Editing a Nanobody Against the Septation Protein SpoVG

The target is the septation protein SpoVG from Eubacteriales.

Target sequence: MEITDIKLRKLFNEGPLEAIYSITFDNELALHDVKLVKKEEGYIVVMPNRRLSNGLFKDIVHPINSVFRDKISSQIVNFHKNSLSNSEITLK

Starting nanobody, with both chains numbered sequentially as shown: QVQLVESGGGPVEAGGSLRLSCAASGRTVSKYDLAWFRQAPGKEREFLSVLWASDGTASIADSVKGRFTMSRDPAKITVYLQMNGLKPEDTAVYYCAAMYDFGGVNAAREELYDDWGQGTQVTVSS

A model of the two together, with the target as the first chain:
């Protein structure tokens, strides 16, 4: 399963939440509401989730193995870093 | 950044109760979800409860639901963990932690919490 598109939906300028992305797999499946959270030593990817009746949140989509989890995270993070440093991809 | 100081820990007999306090401070403290975790000797850190900044409600982990409750001071600068029916397996260091309100997230993910207190020891004797 390959990421075939990464689209920035929102860029934040306050707090550790830096961006919301949509990602497309194999030109067939889009996943929305993927959050990118900045930490001192890198980034954390937060998958789309919903609030349960007990008030807690659960991911509705997640990678089921570490290889694919790392692949998704690194590709989004690399895209994000390149977008911030490249004026041709800068959002308005 | 949020500064967190826990208090109220100590020894307690099985079946007893304790109330832990977490004094939270910082310029942006109102933008943070506040949570309780604990870590027993030799165990991984365990999520217990979270107070959501967005609506002021608390959510409790199933493992302690019915025995533990989370609440706050009306001024939202101190949060509490009320622990009833304590058992020896509740012996642990209890931590208060803060994560930025992202609008919805699995609160058990420790890596999302930027600020942690030093912890307070609870020891439950049989």
């Amino acid at each position: 399963m390959e990421i075939t598109d990464i689209k920035l939906r929102k860029l934040f300028n306050e707090g550790p939440l830096e961006a919301i992305y949509s990602i497309t797999f194999d030109n067939e499946l889009a996943l929305h509401d993927v959050k990118l959270v900045k930490k001192e030593e890198g980034y954390i990817v937060v998958m789309p989730n919903r609030r349960l009746s007990n008030g807690l949140f659960k991911d509705i989509v997640h990678p089921i193995n570490s290889v694919f989890r790392d692949k998704i995270s690194s590709q989004i993070v690399n895209f994000h870093k390149n977008s911030l440093s490249n004026s041709e991809i800068t959002l308005k | 950044q949020v500064q967190l100081v826990e208090s109220g820990g100590g020894p307690v007999e099985a079946g007893g109760s304790l109330r832990l306090s977490c004094a939270a401070s910082g310029r942006t403290v109102s933008k943070y979800d506040l949570a309780w975790f604990r870590q027993a000797p030799g165990k991984e850190r365990e999520f217990l409860s979270v107070l959501w900044a967005s609506d002021g409600t608390a959510s409790i982990a199933d493992s302690v639901k019915g025995r533990f409750t989370m609440s706050r001071d009306p001024a939202k600068i101190t949060v509490y963990l009320q622990m009833n029916g304590l058992k020896p397996e509740d012996t642990a260091v209890y931590y208060c932690a803060a994560m930025y309100d992202f609008g919805g997230v699995n609160a058990a993910r420790e890596e999302l919490y930027d600020d942690w207190g030093q912890g307070t020891q609870v020891t439950v004797s049989s």

Every structure and every binding outcome below is computed, and no experiment stands behind any of them.

1. Curator note: with N106→F and D114→Y in place, the mutant plausibly binds the target much worse, so the working design stays the starting nanobody. Both edits fall in CDR3. In the working design, D114 forms a salt bridge with target K39, while N106 only grazes target F57. Neither new side chain is placed confidently. Tyrosine carries no negative charge to pair with the lysine, which may contribute, but the two edits come together and their effects cannot be separated.

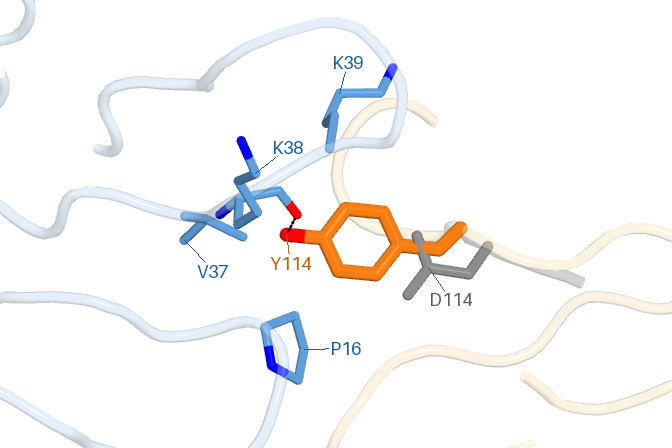
D114→Y near target residues P16, V37, K38 and K39, with the old side chain in gray, the new one in orange and the target's residues in blue. The close-ups each come from a single predicted structure, whose polar contacts are dashed; some don't hold up in repeat predictions, and the text doesn't count them.

2. Flagging N106→L with Y113→L: this mutant is probably much looser than the working design, which stays unchanged. Both CDR3 residues make only slight contacts beforehand, N106 with target F57 and Y113 with target K39. The model places neither leucine with confidence. Such light contacts do not explain so large a predicted loss, and the pair leaves open which edit matters more.

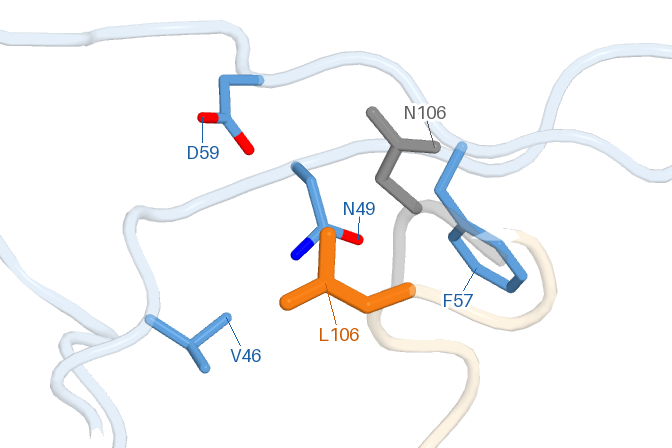
N106→L and the nearby target residues V46, N49, F57 and D59.

3. The V50→L mutant's engagement with the target likely fades, and by a large margin, so the edit is not kept. V50 sits in CDR2 and touches target L56 lightly, as does the leucine that replaces it. The changes appear in its neighbors: W52 and S59 lose their side-chain hydrogen bonds to the backbone of target G55, and D55 loses its salt bridge with target R51. One inference is that the slightly larger side chain disturbs the loop that holds these polar contacts.

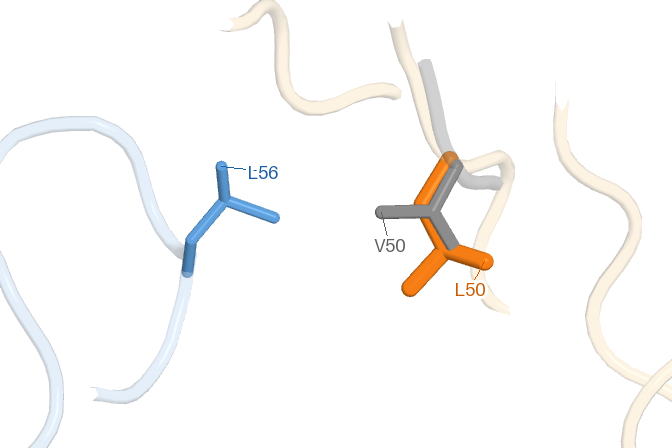
V50→L beside target residue L56.

4. Binding to the target is examined for V105→N, and the predicted result is a large loss relative to the working design, which carries on as before. V105, in CDR3, rests against target V46, one nonpolar side chain against another. The asparagine has no confidently modelled position. Its polar side chain is probably a poor match for the valine.

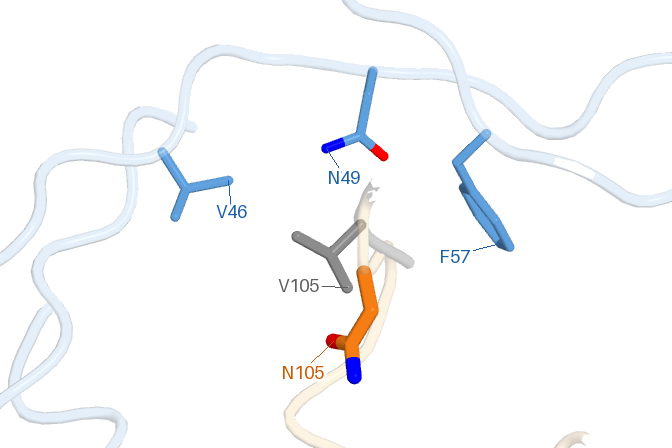
V105→N with target residues V46, N49 and F57.

5. Evaluated: R109→F. This mutant is predicted to bind far more weakly than the working design, so R109 stays. From CDR3, the arginine side chain hydrogen-bonds to the backbone of target V45. The phenylalanine is not placed reliably. Its side chain cannot form a hydrogen bond of that kind, which likely accounts for part of the loss.

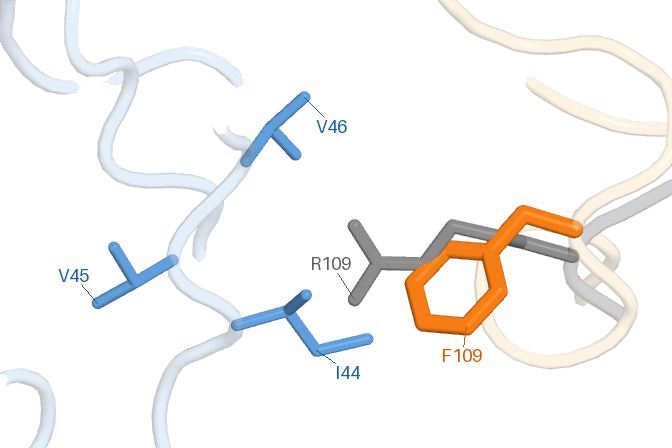
R109→F near target residues I44, V45 and V46.

6. Curator note: with F102→W in place, the mutant plausibly binds the target much worse, and the working design keeps its phenylalanine. F102 is a CDR3 residue nestled against target P16, L17 and V37, a nonpolar patch. Tryptophan is also aromatic but larger, and the model finds no dependable position for it. The extra size may be more than this site accommodates.

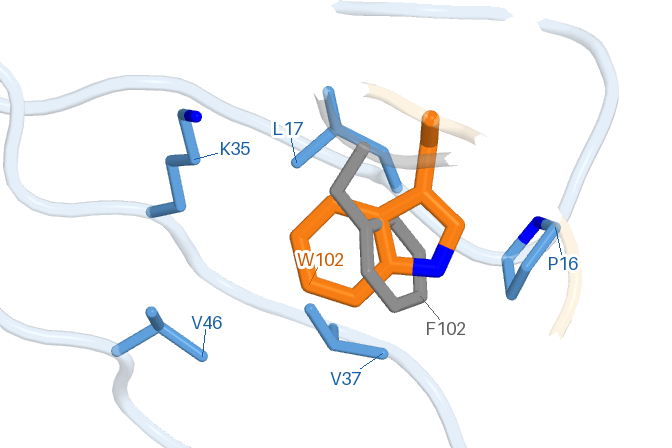
F102→W among target residues P16, L17, K35, V37 and V46.

7. Flagging R109→I: this mutant is probably looser than the working design, a plain loss, and it is set aside. The isoleucine makes no lasting contact with the target, so the arginine's hydrogen bond to the backbone of V45 is gone. Nearby, G104 and L112 lose their backbone hydrogen bonds to target N49 and K39, and V105 comes away from target V46. L112 gains contact with target V37 and V46, which does not make up the difference. As with phenylalanine here, a nonpolar side chain cannot replace the arginine's hydrogen bond, a likely part of the cost.

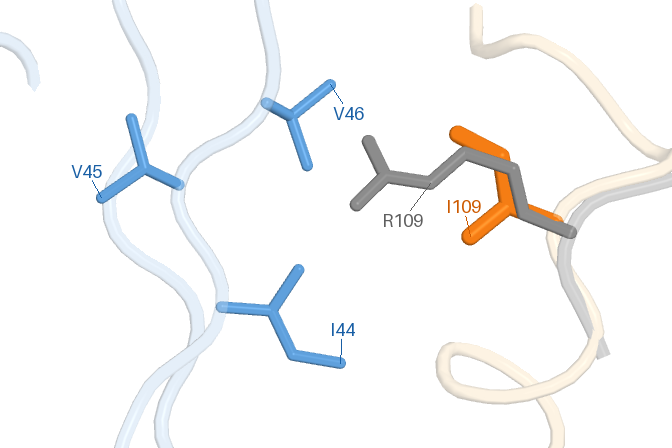
R109→I near target residues I44, V45 and V46.

8. The N106→V mutant's engagement with the target likely fades, again by a large margin, and N106 is retained. Here the edit stands alone, so the predicted loss belongs to this position. The asparagine has only its light touch on target F57, and the valine's placement is uncertain. The contacts do not show why the change costs so much. A nonpolar side chain may simply suit this part of CDR3 poorly.

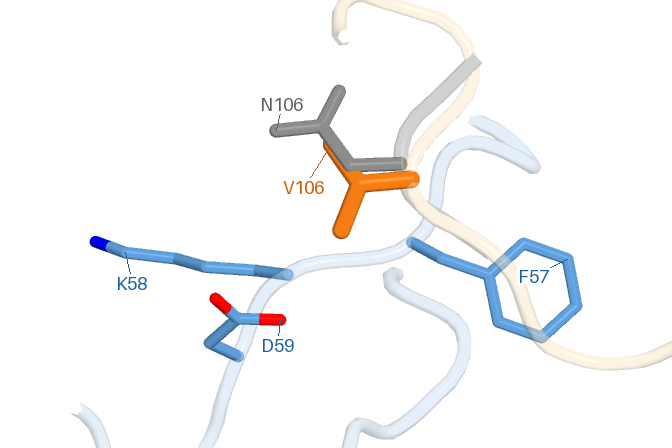
N106→V with target residues F57, K58 and D59.

9. Binding to the target is examined for G104→R with D114→L, and the predicted result is a large loss relative to the working design, which does not change. G104, in CDR3, makes a backbone hydrogen bond to target N49, and D114 holds its salt bridge with target K39. Neither replacement is modelled with confidence. Leucine has no charge to offer the lysine, and arginine puts a long side chain where there was none. Either could hurt, and this mutant cannot say which does.

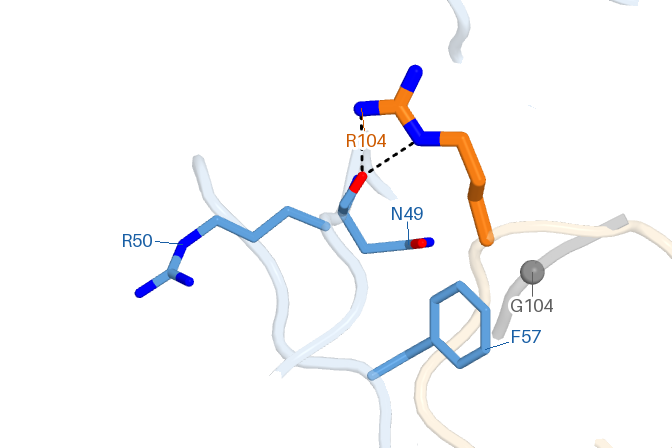
G104→R near target residues N49, R50 and F57.

10. Evaluated: Y100→F with L112→V. This mutant is predicted to bind far more weakly than the working design, and neither edit is carried forward. Both residues belong to CDR3. Y100 lies against target G15 and P16; L112 makes a backbone hydrogen bond to target K39 and rests on target I44. Neither new residue has a trustworthy position. The edits remove a hydroxyl group at one site and trim a nonpolar side chain at the other, and the loss cannot be assigned to either.

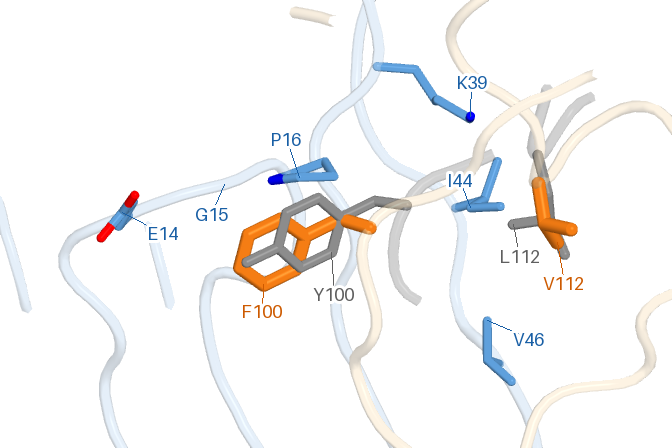
L112→V and Y100→F with target residues E14, G15, P16, K39, I44 and V46.

11. Curator note: with G104→L in place, the mutant plausibly binds the target much worse, so the glycine remains. This time the position is tested alone. The glycine's backbone hydrogen bond to target N49 is no longer confidently seen, nor is the leucine itself. A likely reason is size: any side chain here takes up space that glycine leaves free.

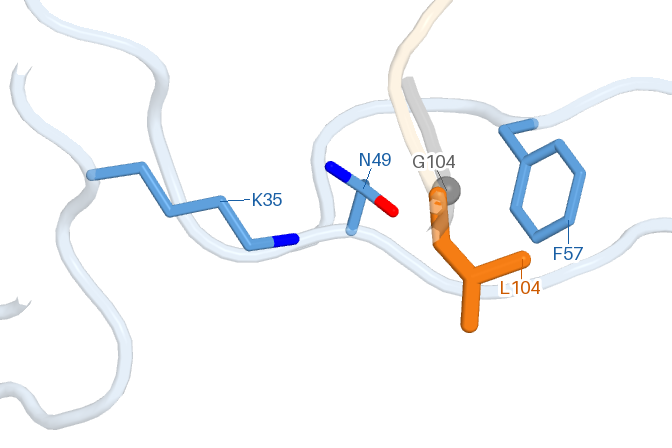
G104→L near target residues K35, N49 and F57.

12. Flagging G104→Y with E111→V: this mutant is probably much looser than the working design, which is left as it was. Besides G104's bond to target N49, the change affects E111, a CDR3 residue with a backbone hydrogen bond to target K39 and a side chain lying on target I44. Neither new residue is placed with confidence. Tyrosine's bulk at 104 is a plausible problem, in line with the leucine mutant, but the share due to valine at 111 is unknown.

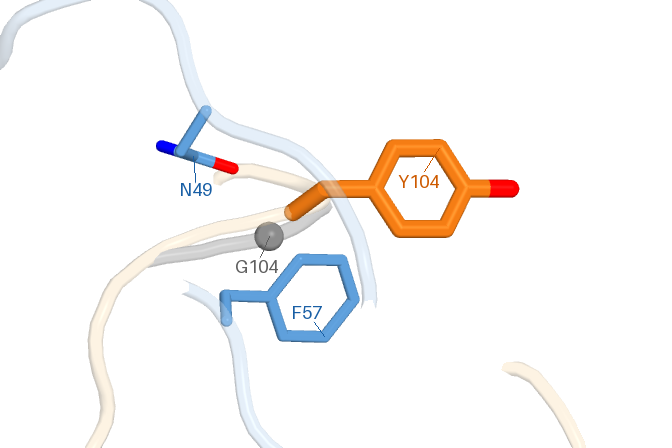
G104→Y with target residues N49 and F57.

13. The Y100→G mutant's engagement with the target likely fades, by a large margin, and Y100 stays in the working design. Tyrosine's broad contact with target G15 and P16 shrinks to a faint touch on P16. F102 gains a backbone hydrogen bond to target K35, but that does not rescue the prediction. The probable reason is that glycine has no side chain with which to cover the proline.

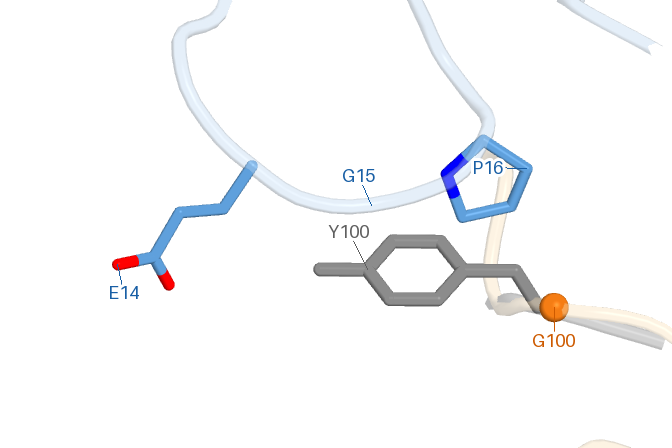
Y100→G beside target residues E14, G15 and P16.

14. Binding to the target is examined for S59→D, and the predicted result is a large loss relative to the working design, which keeps its serine. S59, in CDR2, hydrogen-bonds through its side chain to the backbone of target G55 and sits against G55 and L56. The aspartate's position is unreliable. Its greater size and negative charge probably fit this spot badly.

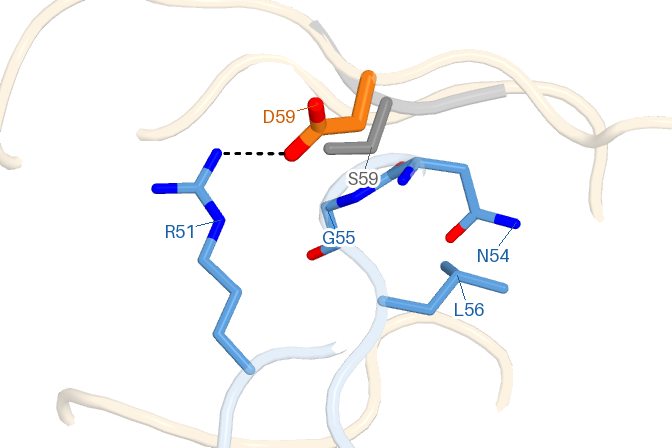
S59→D near target residues R51, N54, G55 and L56.

15. Evaluated: D101→S with E111→R. This mutant is predicted to bind more strongly than the working design, and it becomes the new working design. At 111, the backbone hydrogen bond to target K39 gives way to a salt bridge with target E41, while contact with I44 persists. Position 101 has no lasting target contact before or after. F102 gains contact with target K35 but leaves P16, and W52 leaves L56. Reversing the charge at 111 lets it pair with an acidic target residue, a reasonable explanation, though the share owed to D101→S is not isolated.

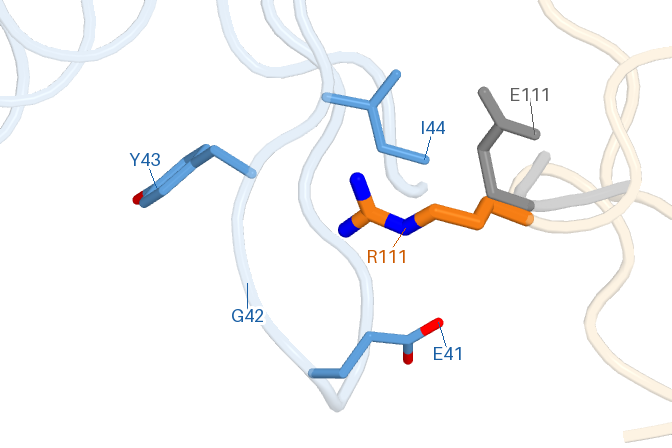
E111→R with target residues E41, G42, Y43 and I44.

16. Curator note: with Y100→L added, the mutant plausibly binds the target better, so it replaces the working design. Leucine keeps the contact with target P16 that glycine largely gives up. F102 returns to P16 while letting go of target L17 and K35, and D62, in the framework, gains a hydrogen bond to target N54. The likely lesson is that a sizable nonpolar side chain suits the proline, and that an aromatic ring is not required.

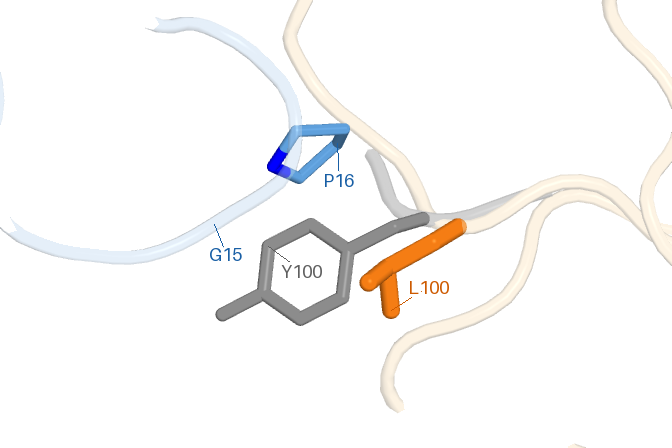
Y100→L against target residues G15 and P16.

17. Flagging S59→G: this mutant is probably tighter than the working design, and it takes over that role. The serine's hydrogen bond to the backbone of target G55 disappears, leaving light touches on target N54, G55 and L56. In exchange, T57 hydrogen-bonds to target R51, and I60 pairs backbone to backbone with N54. A smaller residue may let this stretch settle closer to the target, whereas aspartate adds bulk and charge.

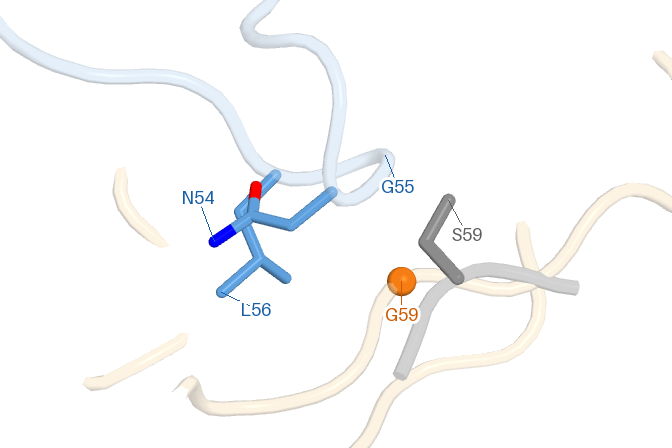
S59→G near target residues N54, G55 and L56.

The best design overall is this last mutant, which carries S59→G, Y100→L, D101→S and E111→R and is predicted to bind far better than the starting nanobody.

Final nanobody: QVQLVESGGGPVEAGGSLRLSCAASGRTVSKYDLAWFRQAPGKEREFLSVLWASDGTAGIADSVKGRFTMSRDPAKITVYLQMNGLKPEDTAVYYCAAMLSFGGVNAARERLYDDWGQGTQVTVSS

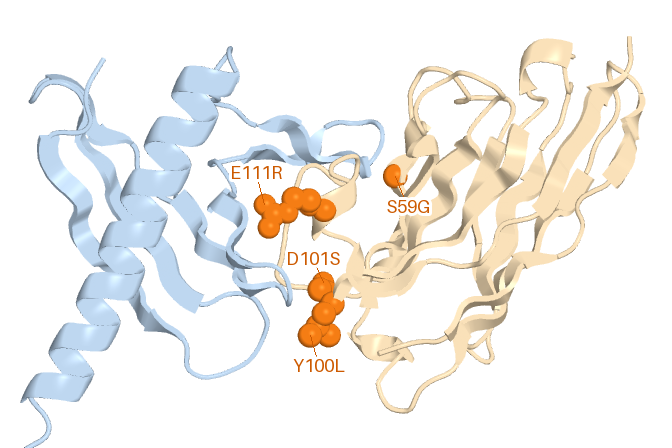
The whole final complex, with the target in pale blue, the binder in pale orange and the side chains that differ from the start as orange spheres.

What does this target want from a binder? The predictions favor a CDR3 that combines nonpolar contacts with well-placed polar ones. Position 100 needs a side chain with some bulk to cover target P16: leucine does well, glycine poorly, and phenylalanine is unresolved because it was tried only alongside L112→V. F102 suits the nonpolar patch around P16 and V37, where tryptophan seems too large. V105 should stay nonpolar against target V46.

Position 104 favors glycine. Leucine alone is predicted to cost a great deal, and arginine and tyrosine fare no better in paired edits. R109 earns its place through its hydrogen bond to the backbone of target V45, which neither phenylalanine nor isoleucine can supply. N106 is best left alone, although its contacts do not explain why.

Charge matters at the edges. D114 pairs with target K39, and both mutants that lose it are predicted to be much weaker, though each carries a second edit. Arginine at 111 appears favorable near target E41 and Y43; in the final model its side chain hydrogen-bonds to the backbone of Y43 rather than pairing with E41. Its benefit is not separated from that of D101→S.

In CDR2, the predictions favor a small, uncharged residue at 59 and valine at 50, leaving W52, D55 and T57 free to engage target G55, F57 and R51. The main things to avoid are side chains at 104, nonpolar replacements at 106 and 109, and added bulk or charge at 59.